The target is a putative glutaredoxin from Actinomycetes.

Target sequence: MRDQGSENTEPTGNADDGLVVYWRPMCPFCMKLRAQLRVKGLQYTAVNIWRDPEAAAFVRSVADGNETVPTVTVAGKPMVNPSLNRLVAAVGERAPHLLHRQD

Starting nanobody (VHH), numbered sequentially along the chain: QVQLVESGGGLVQAGGSLRLSCAVSGRTSSTFAMGWFRQAPGKEREFVATIFWLTGRTLYADSVKGRFTISRDTAKNMVFLQMNSLKIEDTALYYCAVGTYYVPGRVYTPSGYNYWGQGTQVTVSS

Here is the predicted structure of the unmutated complex.
């Protein structure tokens, strides 16, 4: 199985080109954003911060000490509770390959 | 520009100890973890240890648990690997790595890290 990440044989970093959405249960803004991303056909990884203390700590580190969700990263750049328009613009700038997968 | 420089490798007899250091210079947008990977000739790069930067929690490959200890100096942006009770099987090129955001399931693989050093050789002789 060669699916732990990008799975090439080179040591160069690969946790770098995607869209990650940090969320929690019972978060209406999180559900709205995730639905909007699905409608746009933008591939993303969802991380439930209530089940992952390291993810919660990461969110606190970029959201002024709060567990503010949704928080996203676009190619590693964090955005706290972004609008869809701001998020799509960031994807176009930092991870444009995600915009070419509009199915 | 972000640079990672490993040091502390060398030749050591089986049962001996080495301490690897890795210094990170330059600027990243965030840091979730710093870790160590190793690669023996003809093999794929394998996970050794990582430390979550914000919490200090550590993870180890089963093959090194109890013998290796990862630690950090957050003020100096450094990570260390204390390697005790070294075995011939530990011979490898050891790479320092930084991950800038967290994706569960990728912590144990190179794809979870996006900056890498050039490696420092550790050779364990009998």
């Amino acid at each position: 199985m060669r699916d732990q990440g990008s799975e090439n044989t080179e040591p160069t970093g690969n946790a770098d080109d995607g869209l990650v959405v940090y969320w929690r249960p019972m978060c209406p803004f999180c559900m709205k954003l995730r639905a909007q991303l699905r409608v746009k056909g933008l591939q993303y990884t969802a991380v439930n911060i209530w089940r992952d203390p390291e993810a919660a700590a990461f969110v606190r580190s970029v959201a002024d000490g709060n567990e503010t969700v949704p928080t996203v990263t676009v190619a590693g750049k964090p955005m706290v509770n972004p609008s869809l328009n701001r998020l799509v613009a960031a994807v176009g700038e930092r991870a444009p390959h995600l915009l070419h997968r509009q199915d | 520009q972000v640079q990672l420089v490993e040091s502390g490798g060398g030749l050591v007899q089986a049962g001996g100890s080495l301490r690897l250091s890795c210094a990170v210079s330059g600027r990243t947008s965030s840091t979730f973890a710093m870790g160590w990977f190793r690669q023996a000739p003809g093999k794929e790069r394998e996970f050794v240890a990582t430390i979550f930067w914000l919490t200090g929690r550590t993870l180890y490959a089963d093959s090194v648990k109890g013998r290796f200890t990862i630690s950090r100096d957050t003020a100096k942006n450094m990570v260390f690997l204390q390697m005790n009770s070294l075995k011939i099987e530990d011979t490898a090129l050891y790479y320092c790595a930084v991950g800038t955001y967290y994706v569960p399931g990728r912590v144990y693989t190179p794809s979870g890290y996006n900056y890498w050093g050039q490696g420092t050789q550790v050779t364990v002789s009998s």

All structures and binding effects here are computed predictions that only experiments could confirm.

## Variant 1: S29L

What does S29L in the binder's CDR1 do? The variant ranks about level with the starting design, which remains the template for further substitutions. Ser29 hydrogen-bonds to the backbone of target Gly76, whereas Leu29 makes no lasting contact, suggesting that this bond contributes little.

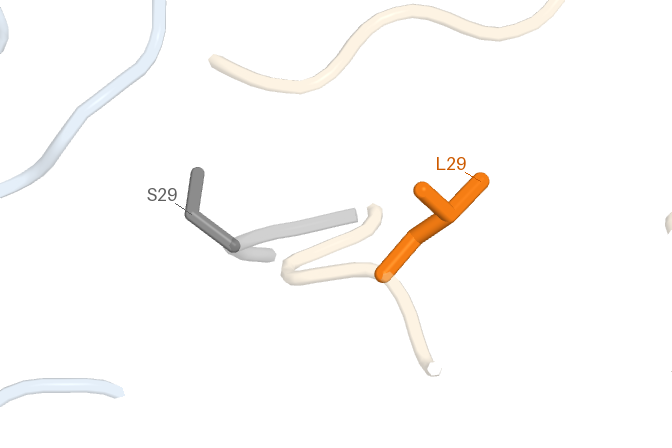
S29L is shown with the old side chain gray and the new one orange; target residues, blue in close-ups, are too distant to appear here. Throughout, dashed lines are the polar contacts of just the one model drawn; the description keeps to bonds found in a majority of the models.

## Variant 2: T109Q

Does T109Q in CDR3 matter? The calculation has no real preference, so Thr109 stays. This threonine has no regular target partner to lose, and the glutamine variant cannot be placed reliably.

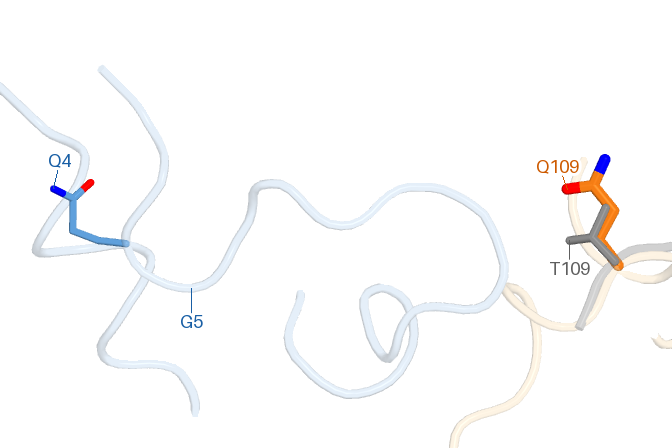
T109Q is shown with target Gln4 and Gly5.

## Variant 3: Y101E

How does Y101E in CDR3 fare? It is expected to reduce affinity and is dropped. Binder Tyr101 lies against target Ala15, Val20, Thr73 and Gly76 and hydrogen-bonds to the Ala15 backbone. The new complex is uncertain, but a charged glutamate probably suits this largely nonpolar patch less well than a ring.

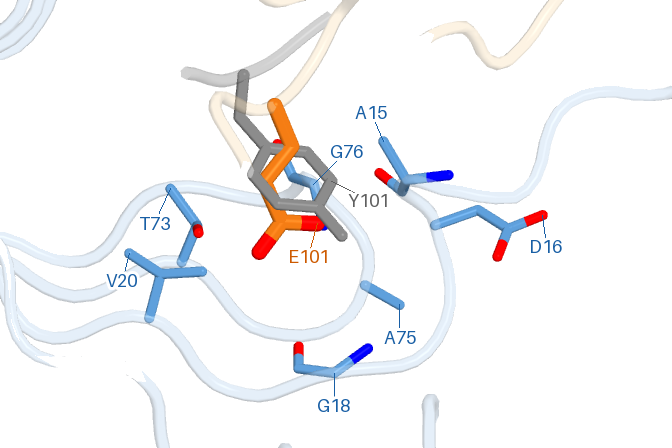
Y101E is overlaid on the earlier pose, near target Ala15, Val20, Thr73 and Gly76.

## Variant 4: S111E

What follows when S111E adds a negative charge to CDR3? The ranking hardly moves, and the template is unchanged. Binder Ser111 only grazes target Asn14 and Ala15, so little seems to depend on it. Where the glutamate would sit is unresolved.

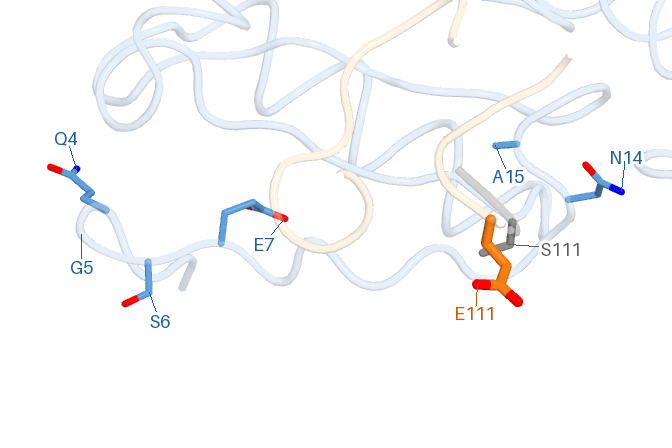
S111E appears with target residues including Glu7, Asn14 and Ala15.

## Variant 5: P104F

What is the effect of P104F in CDR3? It underperforms in silico and is set aside. Binder Pro104 rests against target Val47. No dependable structure emerges for the variant, but phenylalanine may be too bulky here, or the loop may need proline's rigidity.

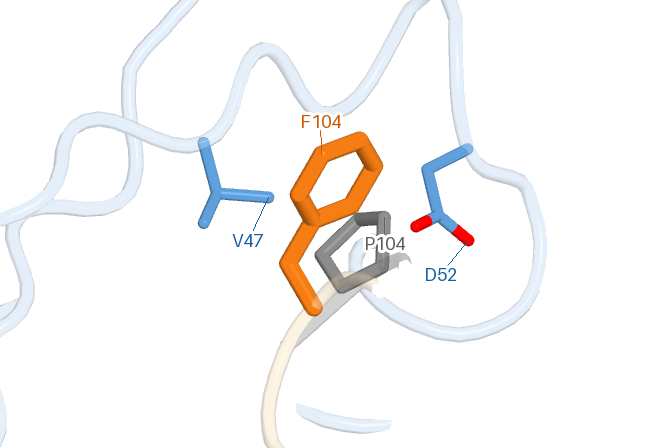
P104F is drawn beside target Val47 and Asp52.

## Variant 6: S30L

How does S30L in CDR1 compare with the template? The two are about equal by the score, so Ser30 is retained. The serine brushes target Phe58 and Gly76, while leucine packs against Phe58. Binder Phe32 and Tyr101 also reach Phe58, and Phe32 meets target Glu54, but binder Ser29 loses its hydrogen bond to Gly76. More contact need not bring a net gain.

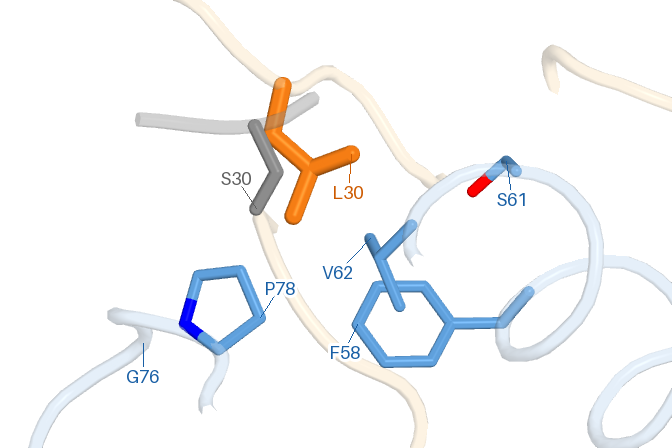
S30L is shown with target Phe58, Ser61, Val62, Gly76 and Pro78.

## Variant 7: F52H, Y102I, Y113I

What happens when F52H in CDR2 joins Y102I and Y113I in CDR3? The combination ranks worse and is discarded. In the template, Phe52 presses against target Glu54, and Tyr113 skims target Asn14 and Ala15. Binder Tyr102 contacts target Asp52, Glu54 and Ala55, hydrogen-bonding to Asp52 and, through its backbone, to target Tyr22. Losing this well-connected ring is a plausible cause, but the new pose is uncertain and no substitution is tested alone.

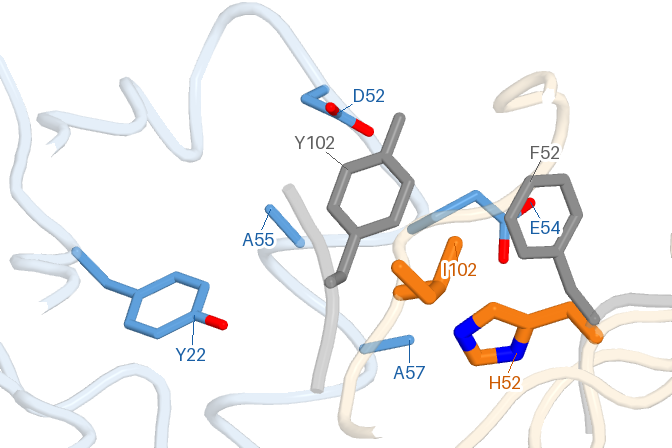
Y102I and F52H are overlaid on the earlier pose, near target Tyr22, Asp52, Glu54 and Ala55.

## Variant 8: T55L, Y101E, T109I

How do T55L in CDR2 and Y101E and T109I in CDR3 perform together? They are disfavored by the calculation, and none is kept. Leucine cannot reproduce binder Thr55's side-chain hydrogen bonding, which in the template involves target Glu54; Thr109 has no lasting contact. The complex cannot be modelled reliably, and since Y101E already underperforms alone, the other two cannot be judged.

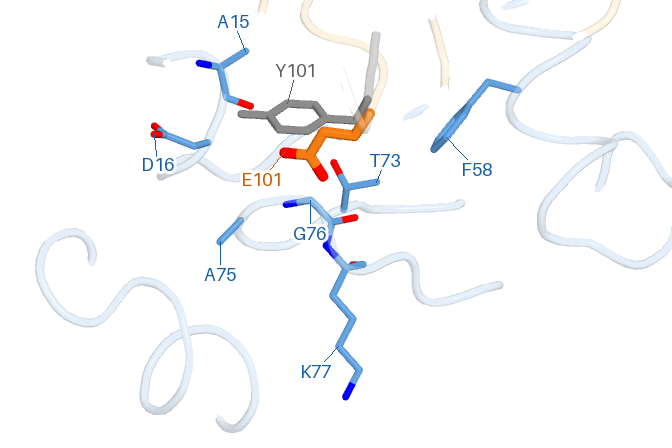
Y101E is superimposed on the earlier pose, near target Ala15, Phe58, Thr73 and Gly76.

## Variant 9: Y101F

What if Y101F removes just the hydroxyl from this CDR3 residue? Predicted affinity is essentially unchanged, and Tyr101 stays. Phenylalanine loses the bond to target Ala15 but still packs against Val20 and Thr73. Binder Phe32 gains contact with target Glu54 and Phe58, and binder Val103 with Val20. Set beside Y101E, this suggests that the ring matters more than its hydroxyl.

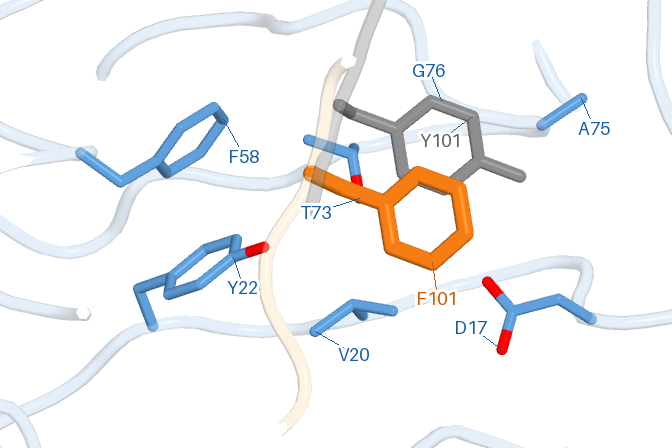
Y101F appears with target residues including Val20, Phe58 and Thr73.

## Variant 10: G105R

Where does G105R in CDR3 rank? It ranks better and becomes the template. Neither glycine nor arginine holds a steady target contact at this stage, and the pose shifts, so direct contacts do not explain the gain.

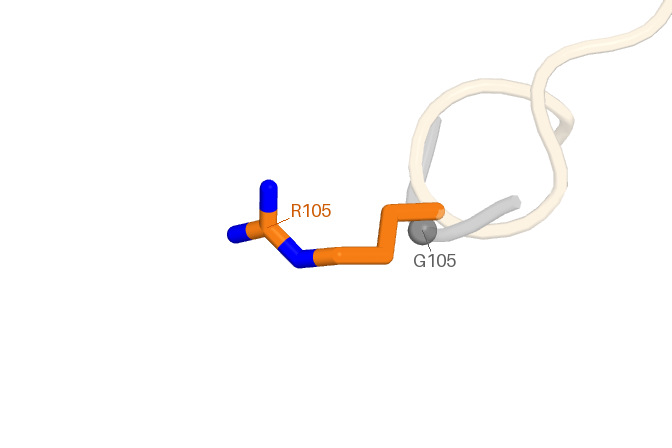
G105R is shown with no target residue near enough to draw.

## Variant 11: L54N

What does the polar substitution L54N do in CDR2? It roughly ties with the template and is not adopted. Binder Leu54 lies against target helix residues Ala57 and Ser61. Asparagine keeps the Ala57 contact and hydrogen-bonds to Ser61, perhaps an even trade. As the pose shifts, binder Val103 also meets target Thr45.

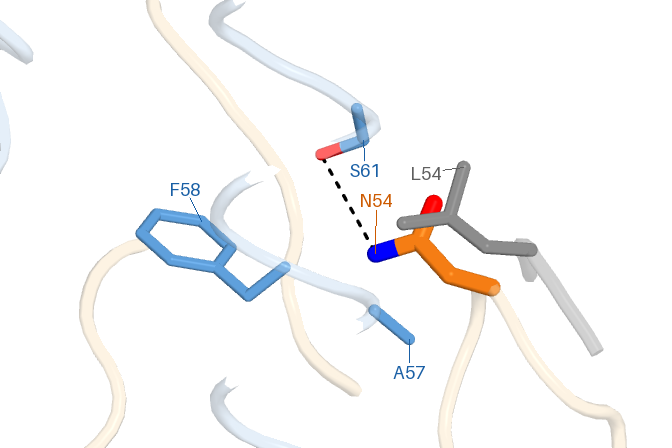
L54N is drawn with target Ala57, Phe58 and Ser61.

## Variant 12: P104D

How does P104D in CDR3 affect the design? It is inferior by the score, so Pro104 remains. Proline offers target Val47 a compact nonpolar surface, while the aspartate variant has no trustworthy pose. With phenylalanine also disfavored, proline's particular shape or backbone constraint seems to matter.

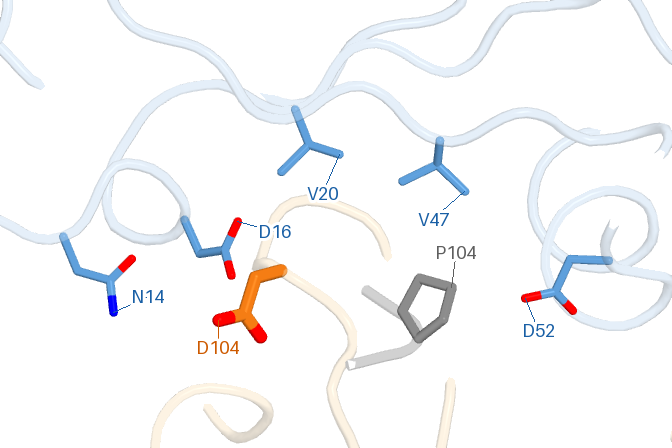
P104D is overlaid on the earlier pose, near target Asp16, Val20, Val47 and Asp52.

## Variant 13: N114E

What comes of N114E in CDR3? It outperforms the template in silico and is carried forward. Asn114 has no persistent target contact, and Glu114 only brushes target Gly13, Asn14 and Ala15. Such light contact explains little; the accompanying change of pose may contribute.

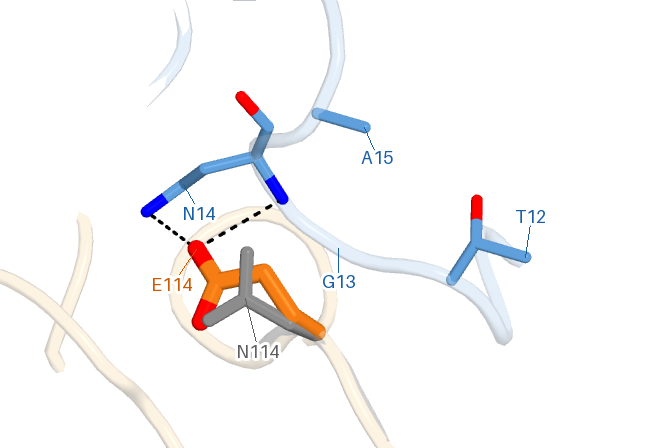
N114E is shown near target Gly13, Asn14 and Ala15, with the old binder overlaid on the new pose.

## Variant 14: L54N

How does L54N fare on a template containing Glu114? This time it is favored by the calculation and kept. Where Leu54 touches target Ala57 and Ser61, Asn54 retains only Ala57. The binder repositions, bringing its Ser30 against target Phe58 and its Val103 against target Asp17. The benefit appears to depend on the surrounding sequence and overall fit.

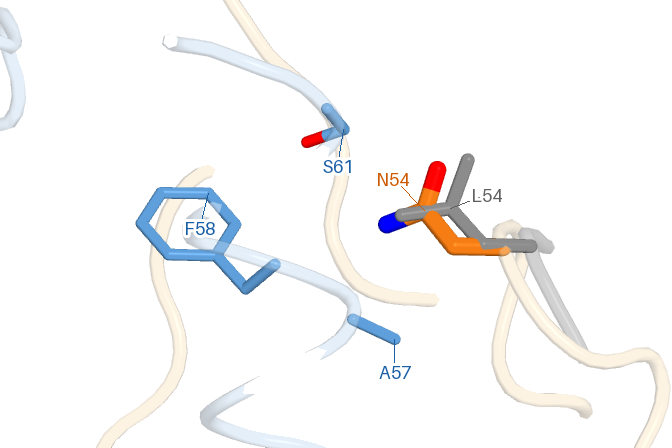
L54N appears beside target Ala57, Phe58 and Ser61.

## Variant 15: S29L, T58L, Y108R

What results from combining S29L, T58L and Y108R, one in each CDR? The set is expected to enhance affinity, and all three enter the template. Binder Ser29 only skims target Gly76, Lys77 and Pro78; in the shifted pose, Leu29 packs against Lys77, whose long side chain offers some nonpolar surface. Binder positions 58 and 108 lack stable target contacts before and after. S29L alone is neutral on the starting design, so no single substitution can take the credit.

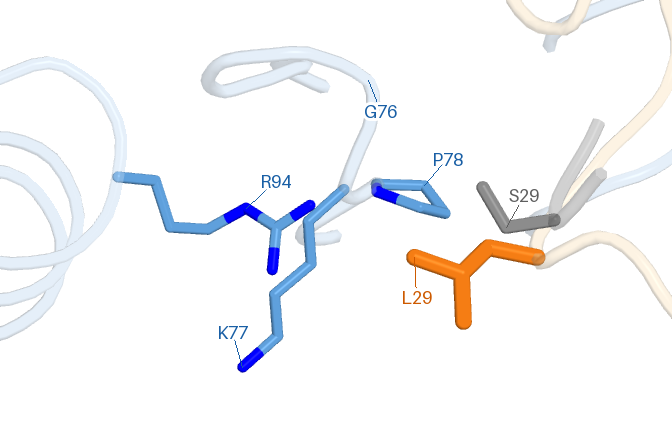
S29L is shown with target Gly76, Lys77, Pro78 and Arg94.

## Variant 16: F32Y

Does adding a hydroxyl through F32Y in CDR1 make a difference? The variant is superior by the score and becomes the template. Both rings lie against target Phe58, so aromatic packing is preserved, but the contacts do not reveal what the hydroxyl adds.

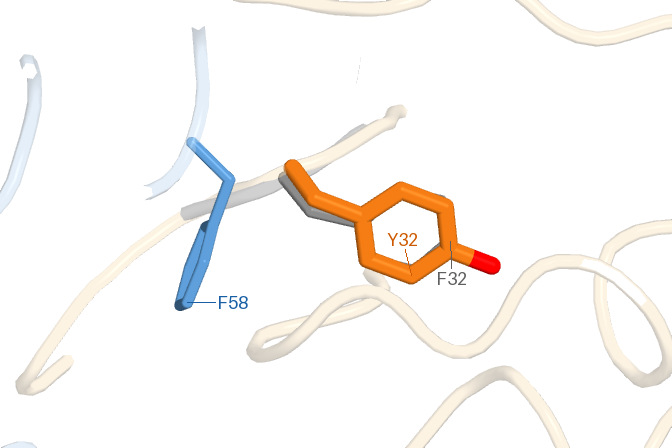
F32Y is drawn next to target Phe58.

## Variant 17: L29E, P104Y, R106P

What do L29E in CDR1 and P104Y and R106P in CDR3 do together? The variant ranks far worse and is rejected. In the template, Leu29 meets target Lys77 and Pro104 meets target Val47. Binder Arg106 packs against target Asp17, forms a salt bridge with it and hydrogen-bonds to the backbone of target Ala15. Proline cannot supply that charge, and relocating a proline may distort CDR3. The new arrangement is uncertain, and the loss cannot be divided among the three.

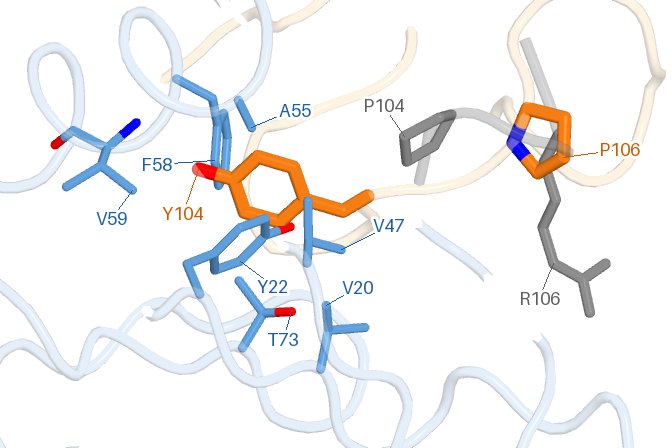
P104Y and R106P are overlaid on the earlier pose, near target Val20, Tyr22, Val47 and Phe58.

## What the predictions favor

The best design, variant 16, carries S29L, F32Y, L54N, T58L, G105R, Y108R and N114E. It ranks far better than the start, and its interface is modelled with confidence.

Its sequence is: QVQLVESGGGLVQAGGSLRLSCAVSGRTLSTYAMGWFRQAPGKEREFVATIFWNTGRLLYADSVKGRFTISRDTAKNMVFLQMNSLKIEDTALYYCAVGTYYVPRRVRTPSGYEYWGQGTQVTVSS

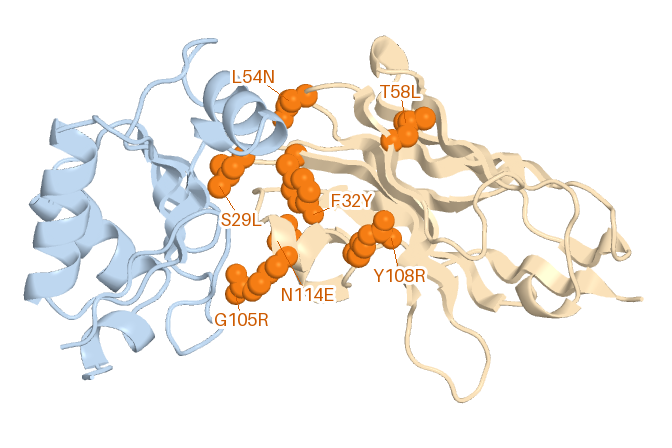
The final complex shows the target in pale blue and the binder in pale orange, with side chains that differ from the start as orange spheres.

The predictions favor an interface built around CDR3. Position 101 suits an aromatic ring against target Val20, Phe58 and Thr73, and position 104 suits proline against target Val47. Binder Tyr102 combines helix packing with hydrogen bonds to target Tyr22 and Asp52, while binder Val103 covers target Asp17 and Val20. Positive charge fits nearby: in the final model, binder Arg105 and Arg106 both form salt bridges with Asp17.

In CDR2, aromatic Phe52, hydrogen-bonding Thr55 and positive Arg57 surround target Glu54, and Asn54 beside target Ala57 is favored only in context. In CDR1, Ser30 and Tyr32 meet target Phe58, and Leu29 meets target Lys77.

The calculations argue against glutamate at binder position 101 and against replacing Pro104. On the weaker evidence of combined substitutions, they also advise caution in removing binder Phe52, Tyr102 or Arg106.